Stepwise mutation of a nanobody against a TfoX/Sxy family protein

The target was a TfoX/Sxy family protein from Alphaproteobacteria, with the sequence: MNRTDRPIAELKNMGPKTSVWLAEIGIHTERDLRQRGIIDAYIEVKARNPRIVNLMMLWALQGALMDINCLHLPDEIKAALKQDLINHT

The starting nanobody, numbered sequentially along its chain and not by an antibody scheme, was: QVQLQESGGGLVQAGGSLRLSCTTSGFLSSVYAISWFRQAPGEEREFVGAIMSIGGSTDYADSVKGRFTISRDNAKNTFYLQMNSLKTEDTAVYYCAKSKDLLAGGDPDLYAYWGQGTQVTVSS

All structures and binding outcomes described here came from a structure prediction model, and none was measured experimentally.

The first step put aspartate in place of Leu110, in the nanobody's CDR3, and the variant ranked worse than its parent, the starting design. Leucine had rested against target Arg34. An acidic residue might seem a natural partner for arginine, but the variant could not be placed on the target with confidence, so a need for nonpolar contact here was only an inference. Leu110 was retained.

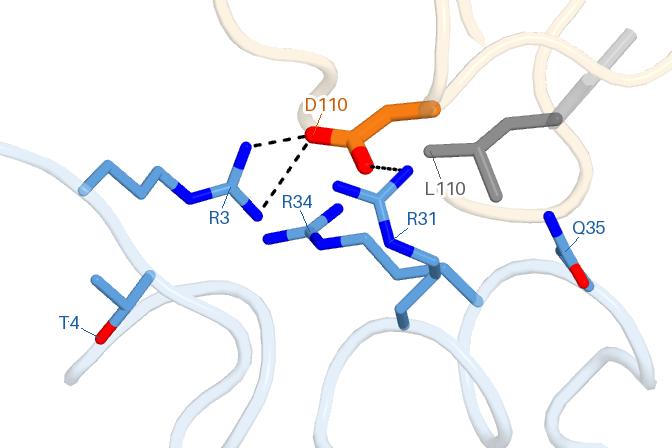
Aspartate in place of Leu110 near target Arg31, Arg34 and Gln35, with the old side chain in gray, the new one in orange and target residues in blue. In every panel, a dashed line is a polar contact in that particular model; only those that persist from model to model count as bonds in the text.

With isoleucine in place of Ser30, in CDR1, predicted affinity increased. Serine had touched Ala80 on a target helix and formed hydrogen bonds to Asp84 through its hydroxyl and its backbone. Isoleucine gave up the hydroxyl bond, kept the backbone one and lay against both Ala80 and Gln83. Nanobody Val31 also gained packing against target Asp84, and Leu102 against target Ile77. Covering the helix surface appeared to be worth more than an exposed polar bond, and this variant became the parent.

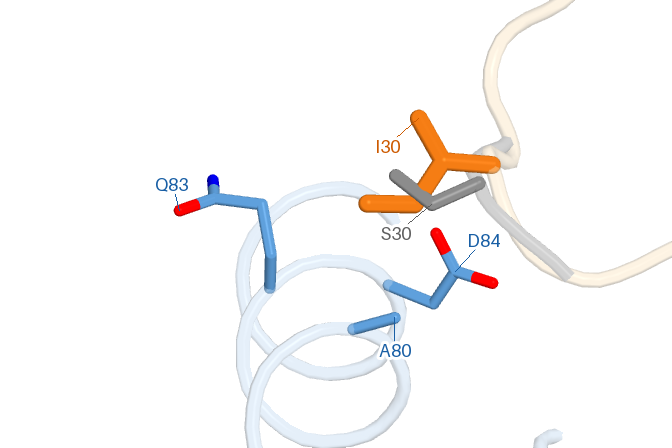
Isoleucine in place of Ser30, with target Ala80, Gln83 and Asp84.

Threonine in place of Asp101, in CDR3, was superior by the score. Aspartate had formed a salt bridge with target Arg34 and touched Leu65, whereas threonine packed against both. Elsewhere, nanobody Lys100 lost its salt bridge to target Asp40, and Leu110 its contact with target Gln35. A gain despite these losses suggested that a small neutral side chain bearing a methyl group suited the space beside Leu65 better than a carboxylate, which is costly to remove from water. Thr101 was carried forward with Ile30.

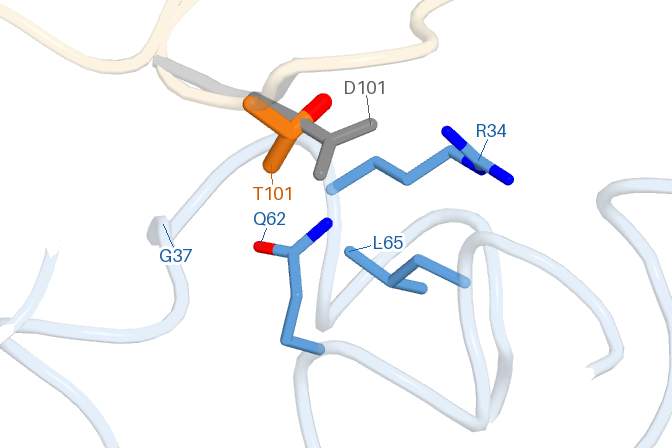
Threonine in place of Asp101, with target Arg34, Gly37, Gln62 and Leu65.

Isoleucine in place of Leu28, in CDR1, left predicted binding about the same. Either residue formed a hydrogen bond to target Asn87 through its backbone, an interaction that an exchange between similar side chains would not be expected to disturb. The parent kept Leu28.

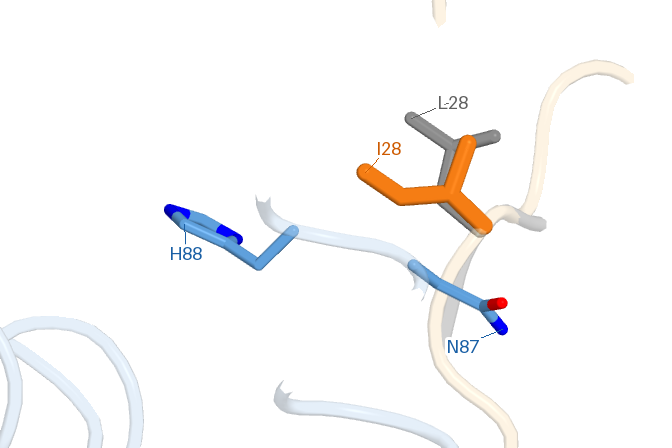
Isoleucine in place of Leu28, with target Asn87 and His88.

The next step placed asparagine at CDR3 position 109 instead of aspartate, and predicted binding was weaker. The backbone hydrogen bond to target Gln35 was present before and after, so the contacts did not explain the decline. Asp109 had paired with target Arg31 in the starting design, and its charge may still have been useful near that arginine. The mutation was discarded.

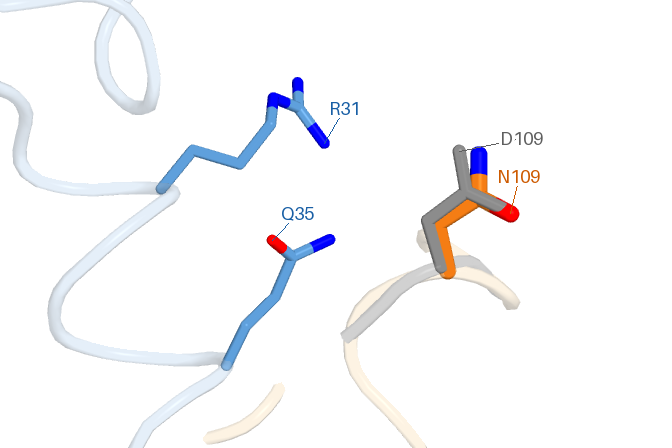
Asparagine in place of Asp109, with target Arg31 and Gln35.

Tyrosine in place of Ile30 ranked worse than the parent. The aromatic residue preserved this CDR1 position's contacts with target Ala80 and Gln83 and its backbone bond to Asp84. However, neighbouring Val31 no longer packed against target Asp84, and the return of the salt bridge from Lys100 to target Asp40 did not compensate. The larger ring may have altered how the loop sat on the helix.

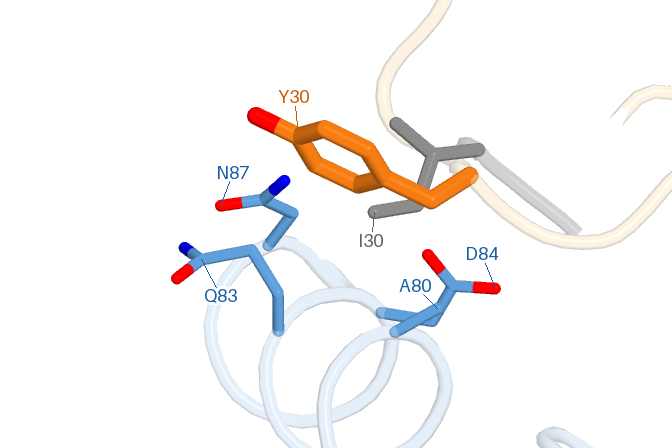
Tyrosine in place of Ile30, with target Ala80, Gln83, Asp84 and Asn87.

In CDR2, phenylalanine in place of Ile54 decreased predicted affinity. Isoleucine had lain against target Glu76 and Ala80, while phenylalanine met Glu76 and Ile77. Nanobody Leu102 lost its own contact with Ile77 and Val31 its packing against target Asp84, although Lys100 again paired with target Asp40. The ring seemed to reach Ile77 at the expense of the other loops, and Ile54 stayed.

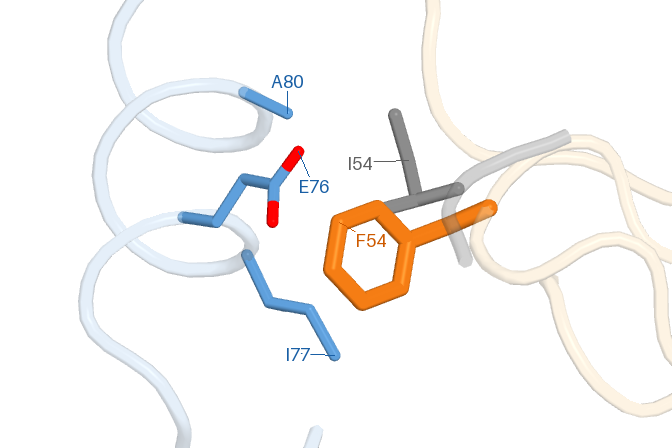
Phenylalanine in place of Ile54, with target Glu76, Ile77 and Ala80.

Phenylalanine in place of Leu102, in CDR3, was far inferior by the score. Where leucine had touched target Ile77, the ring reached Met66 as well, and nanobody Ile54 also came into contact with Ile77. The packing of Val31 against target Asp84 was lost. These changes hardly accounted for so large a decline, though a rigid ring may have fitted this hydrophobic patch less well than leucine. The parent was unchanged.

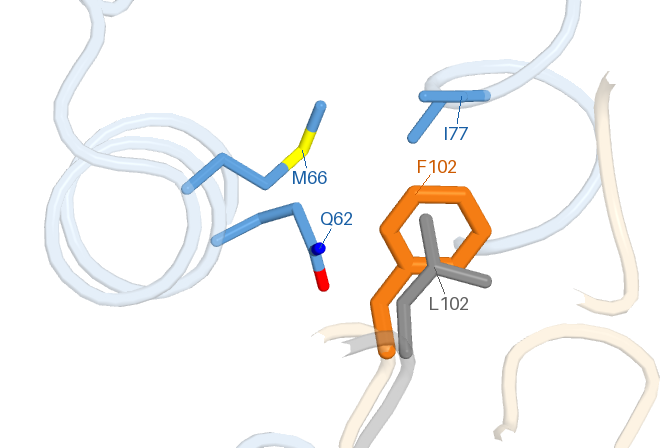
Phenylalanine in place of Leu102, with target Gln62, Met66 and Ile77.

With tryptophan in place of Leu110, predicted binding was much weaker. In the parent, this CDR3 leucine lay against target Thr4, Arg31 and Arg34; the indole kept the arginines but exchanged Thr4 for Gln35. The backbone hydrogen bonds from nanobody Leu103 to target Arg34 and from Asp109 to target Gln35 disappeared. Thr101 also shifted from target Arg34 to Gly37, while Ile54 gained target Ile77. The added bulk had probably displaced CDR3 from its backbone anchors, and leucine was kept.

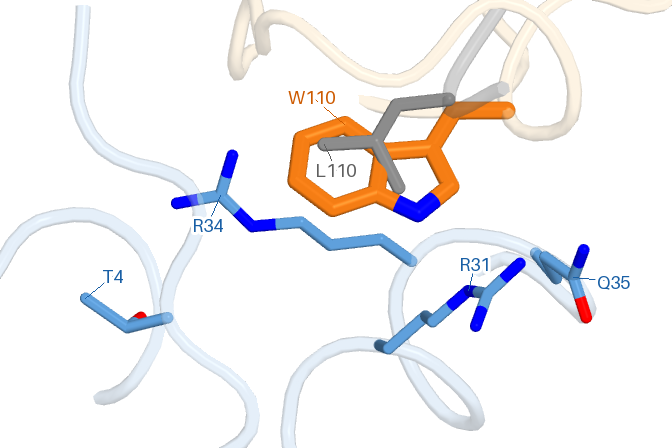
Tryptophan in place of Leu110, with target Thr4, Arg31, Arg34 and Gln35.

Tyrosine in place of Lys100, also in CDR3, ranked far worse. Lysine had lain across Gly37, in a target loop. The model gave no reliable arrangement for the variant complex, so its contacts could not be assessed. One possibility was that a broad ring could not follow the surface as the slender, flexible lysine did.

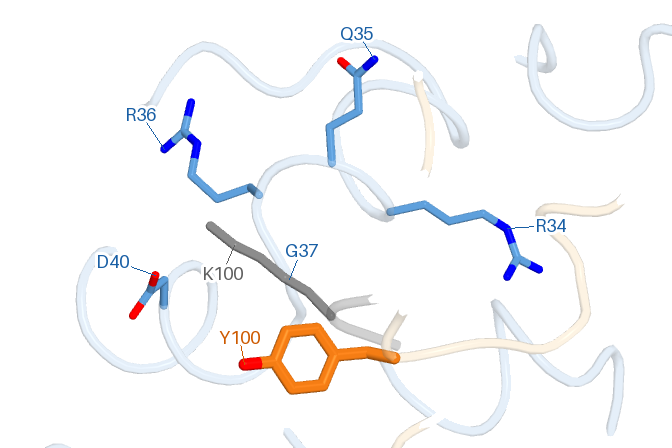
Tyrosine in place of Lys100, laid onto the parent's pose, with target Arg34, Gln35, Arg36, Gly37 and Asp40.

When tryptophan was put in place of Ile54, predicted affinity decreased sharply. Like phenylalanine, it touched target Glu76 and Ile77 but not Ala80, and nanobody Leu102 lost Ile77 while Lys100 regained target Asp40. This time CDR1 also lost its backbone hydrogen bonds from Leu28 to target Asn87 and from Val31 to target Asp84. The penalty thus grew with ring size, as would be expected if bulk in CDR2 levered the adjacent loop away from the helix. The mutation was not kept.

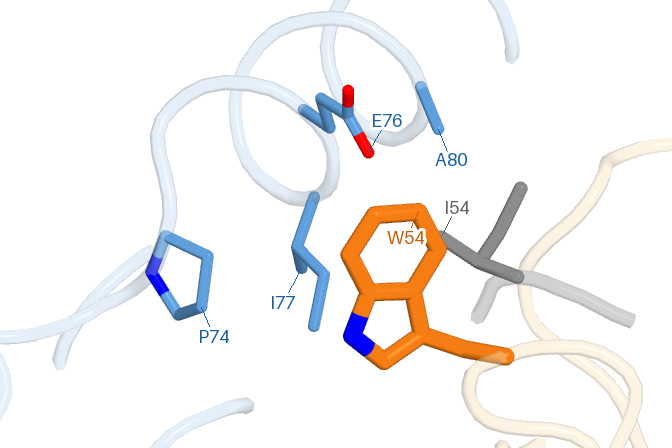
Tryptophan in place of Ile54, with target Pro74, Glu76, Ile77 and Ala80.

Asparagine in place of Ile30 was markedly inferior to the parent by the score. It retained the backbone bond to target Asp84 and added a side-chain hydrogen bond to the same residue, but no longer covered Ala80 or Gln83. Val31 lost its packing against target Asp84, and the Lys100 salt bridge reappeared. As with serine, a polar bond at this position seemed a poor substitute for nonpolar contact.

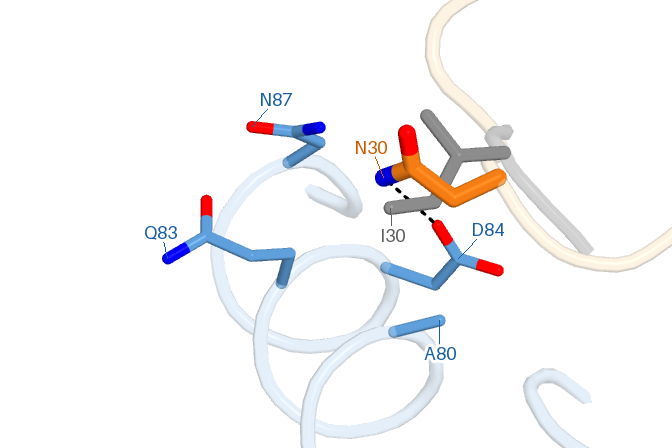
Asparagine in place of Ile30, with target Ala80, Gln83, Asp84 and Asn87.

Tyrosine in place of Leu102 gave weaker predicted binding. It added target Met66 to the existing Ile77 contact, and nanobody Val31 again lost its packing against target Asp84. Both aromatic residues tried here therefore touched more of the target yet ranked below leucine, which was retained. The contacts did not show why tyrosine cost less than phenylalanine.

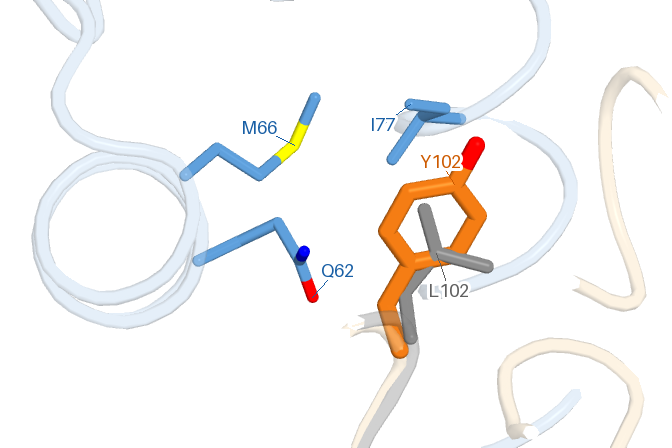
Tyrosine in place of Leu102, with target Gln62, Met66 and Ile77.

A variant with asparagine in place of Lys100 ranked worse. The shorter side chain formed a hydrogen bond to the backbone of target Gln35 but gave up the contact with Gly37. Since the parent had no salt bridge to target Asp40, the value of lysine may have lain in its long aliphatic stem, or in a more distant attraction involving its charge. Lys100 remained.

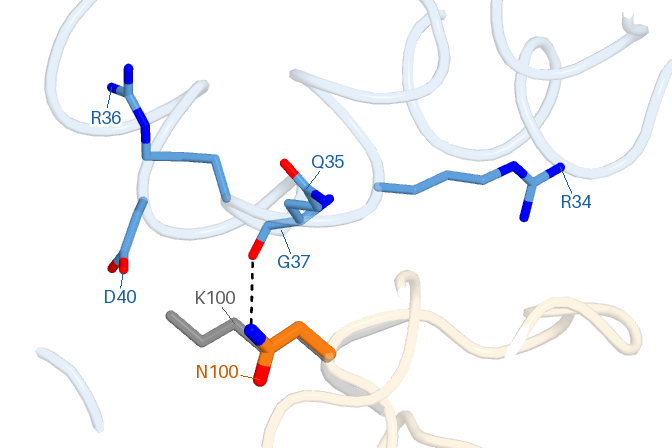
Asparagine in place of Lys100, with target Arg34, Gln35, Arg36, Gly37 and Asp40.

With threonine in place of Leu103, in CDR3, predicted binding was stronger. The backbone hydrogen bond to target Arg34 persisted, and the new hydroxyl bonded to the backbone of target Leu65, which a leucine side chain cannot do. Nanobody Ile54 also gained contact with target Ile77. This polar bond probably helped because it came without the sacrifice of existing contacts. The variant became the new parent.

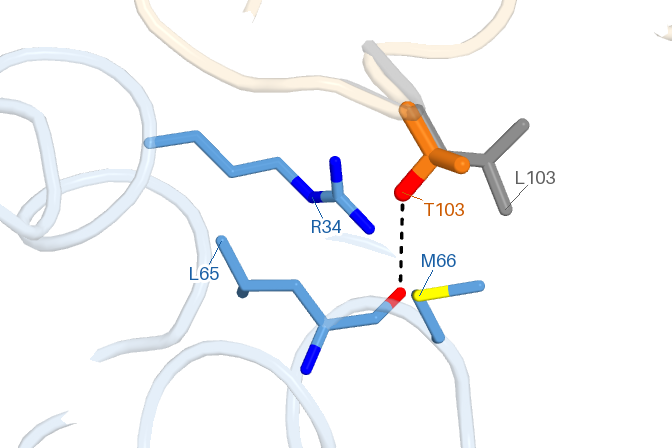
Threonine in place of Leu103, with target Arg34, Leu65 and Met66.

Glycine in place of Thr103 decreased predicted affinity greatly. The backbone bond to target Arg34 survived, but the bond to Leu65 went with the side chain. Leucine had also lacked that bond, so the size of the decline may additionally have reflected an unfilled space or a more flexible loop. Thr103 was retained.

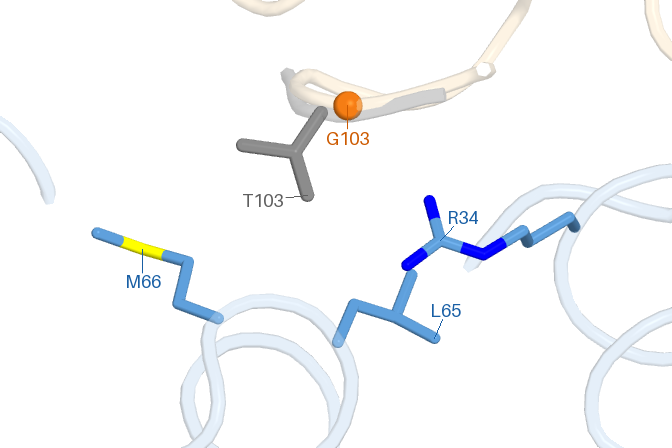
Glycine in place of Thr103, with target Arg34, Leu65 and Met66.

The best design overall carried isoleucine in place of Ser30, threonine in place of Asp101 and threonine in place of Leu103. It ranked far better than the starting nanobody, and its interface was predicted with confidence.

Its sequence was: QVQLQESGGGLVQAGGSLRLSCTTSGFLSIVYAISWFRQAPGEEREFVGAIMSIGGSTDYADSVKGRFTISRDNAKNTFYLQMNSLKTEDTAVYYCAKSKTLTAGGDPDLYAYWGQGTQVTVSS

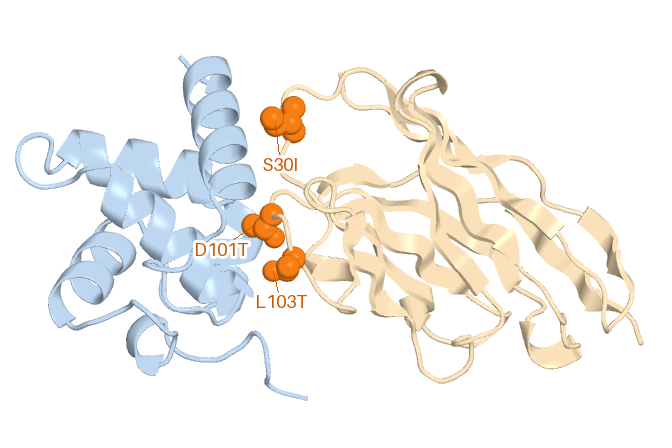
The whole final complex, with the target in pale blue, the nanobody in pale orange and the side chains that differ from the start as orange spheres.

Taken together, the predictions favored a binder that covered the target helix from Glu76 to Asn87 with branched aliphatic side chains. Nanobody Ile30 lay against target Ala80 and Gln83, Val31 against Ala80, Leu81 and Asp84, Ile54 against Glu76, Ile77 and Ala80, and Leu102 against Ile77. The CDR1 backbone secured this arrangement by bonding to target Asp84 and Asn87, with leucine and isoleucine serving about equally at nanobody position 28.

Around target Arg34 and Leu65, the predictions favored small, neutral threonines at nanobody positions 101 and 103, the former for packing and the latter for hydrogen bonding. They also preferred lysine at 100 against target Gly37, leucine at 110 against target Arg31 and Arg34, and aspartate at 109. Nanobody Asp107 paired with target Arg31 but was never varied. The changes to avoid, by these predictions, were the aromatic substitutions at nanobody positions 30, 54, 100, 102 and 110, short polar residues at 30, 100 and 110, and glycine at 103. An added salt bridge or hydrogen bond did not improve the ranking when it came at the cost of the existing fit.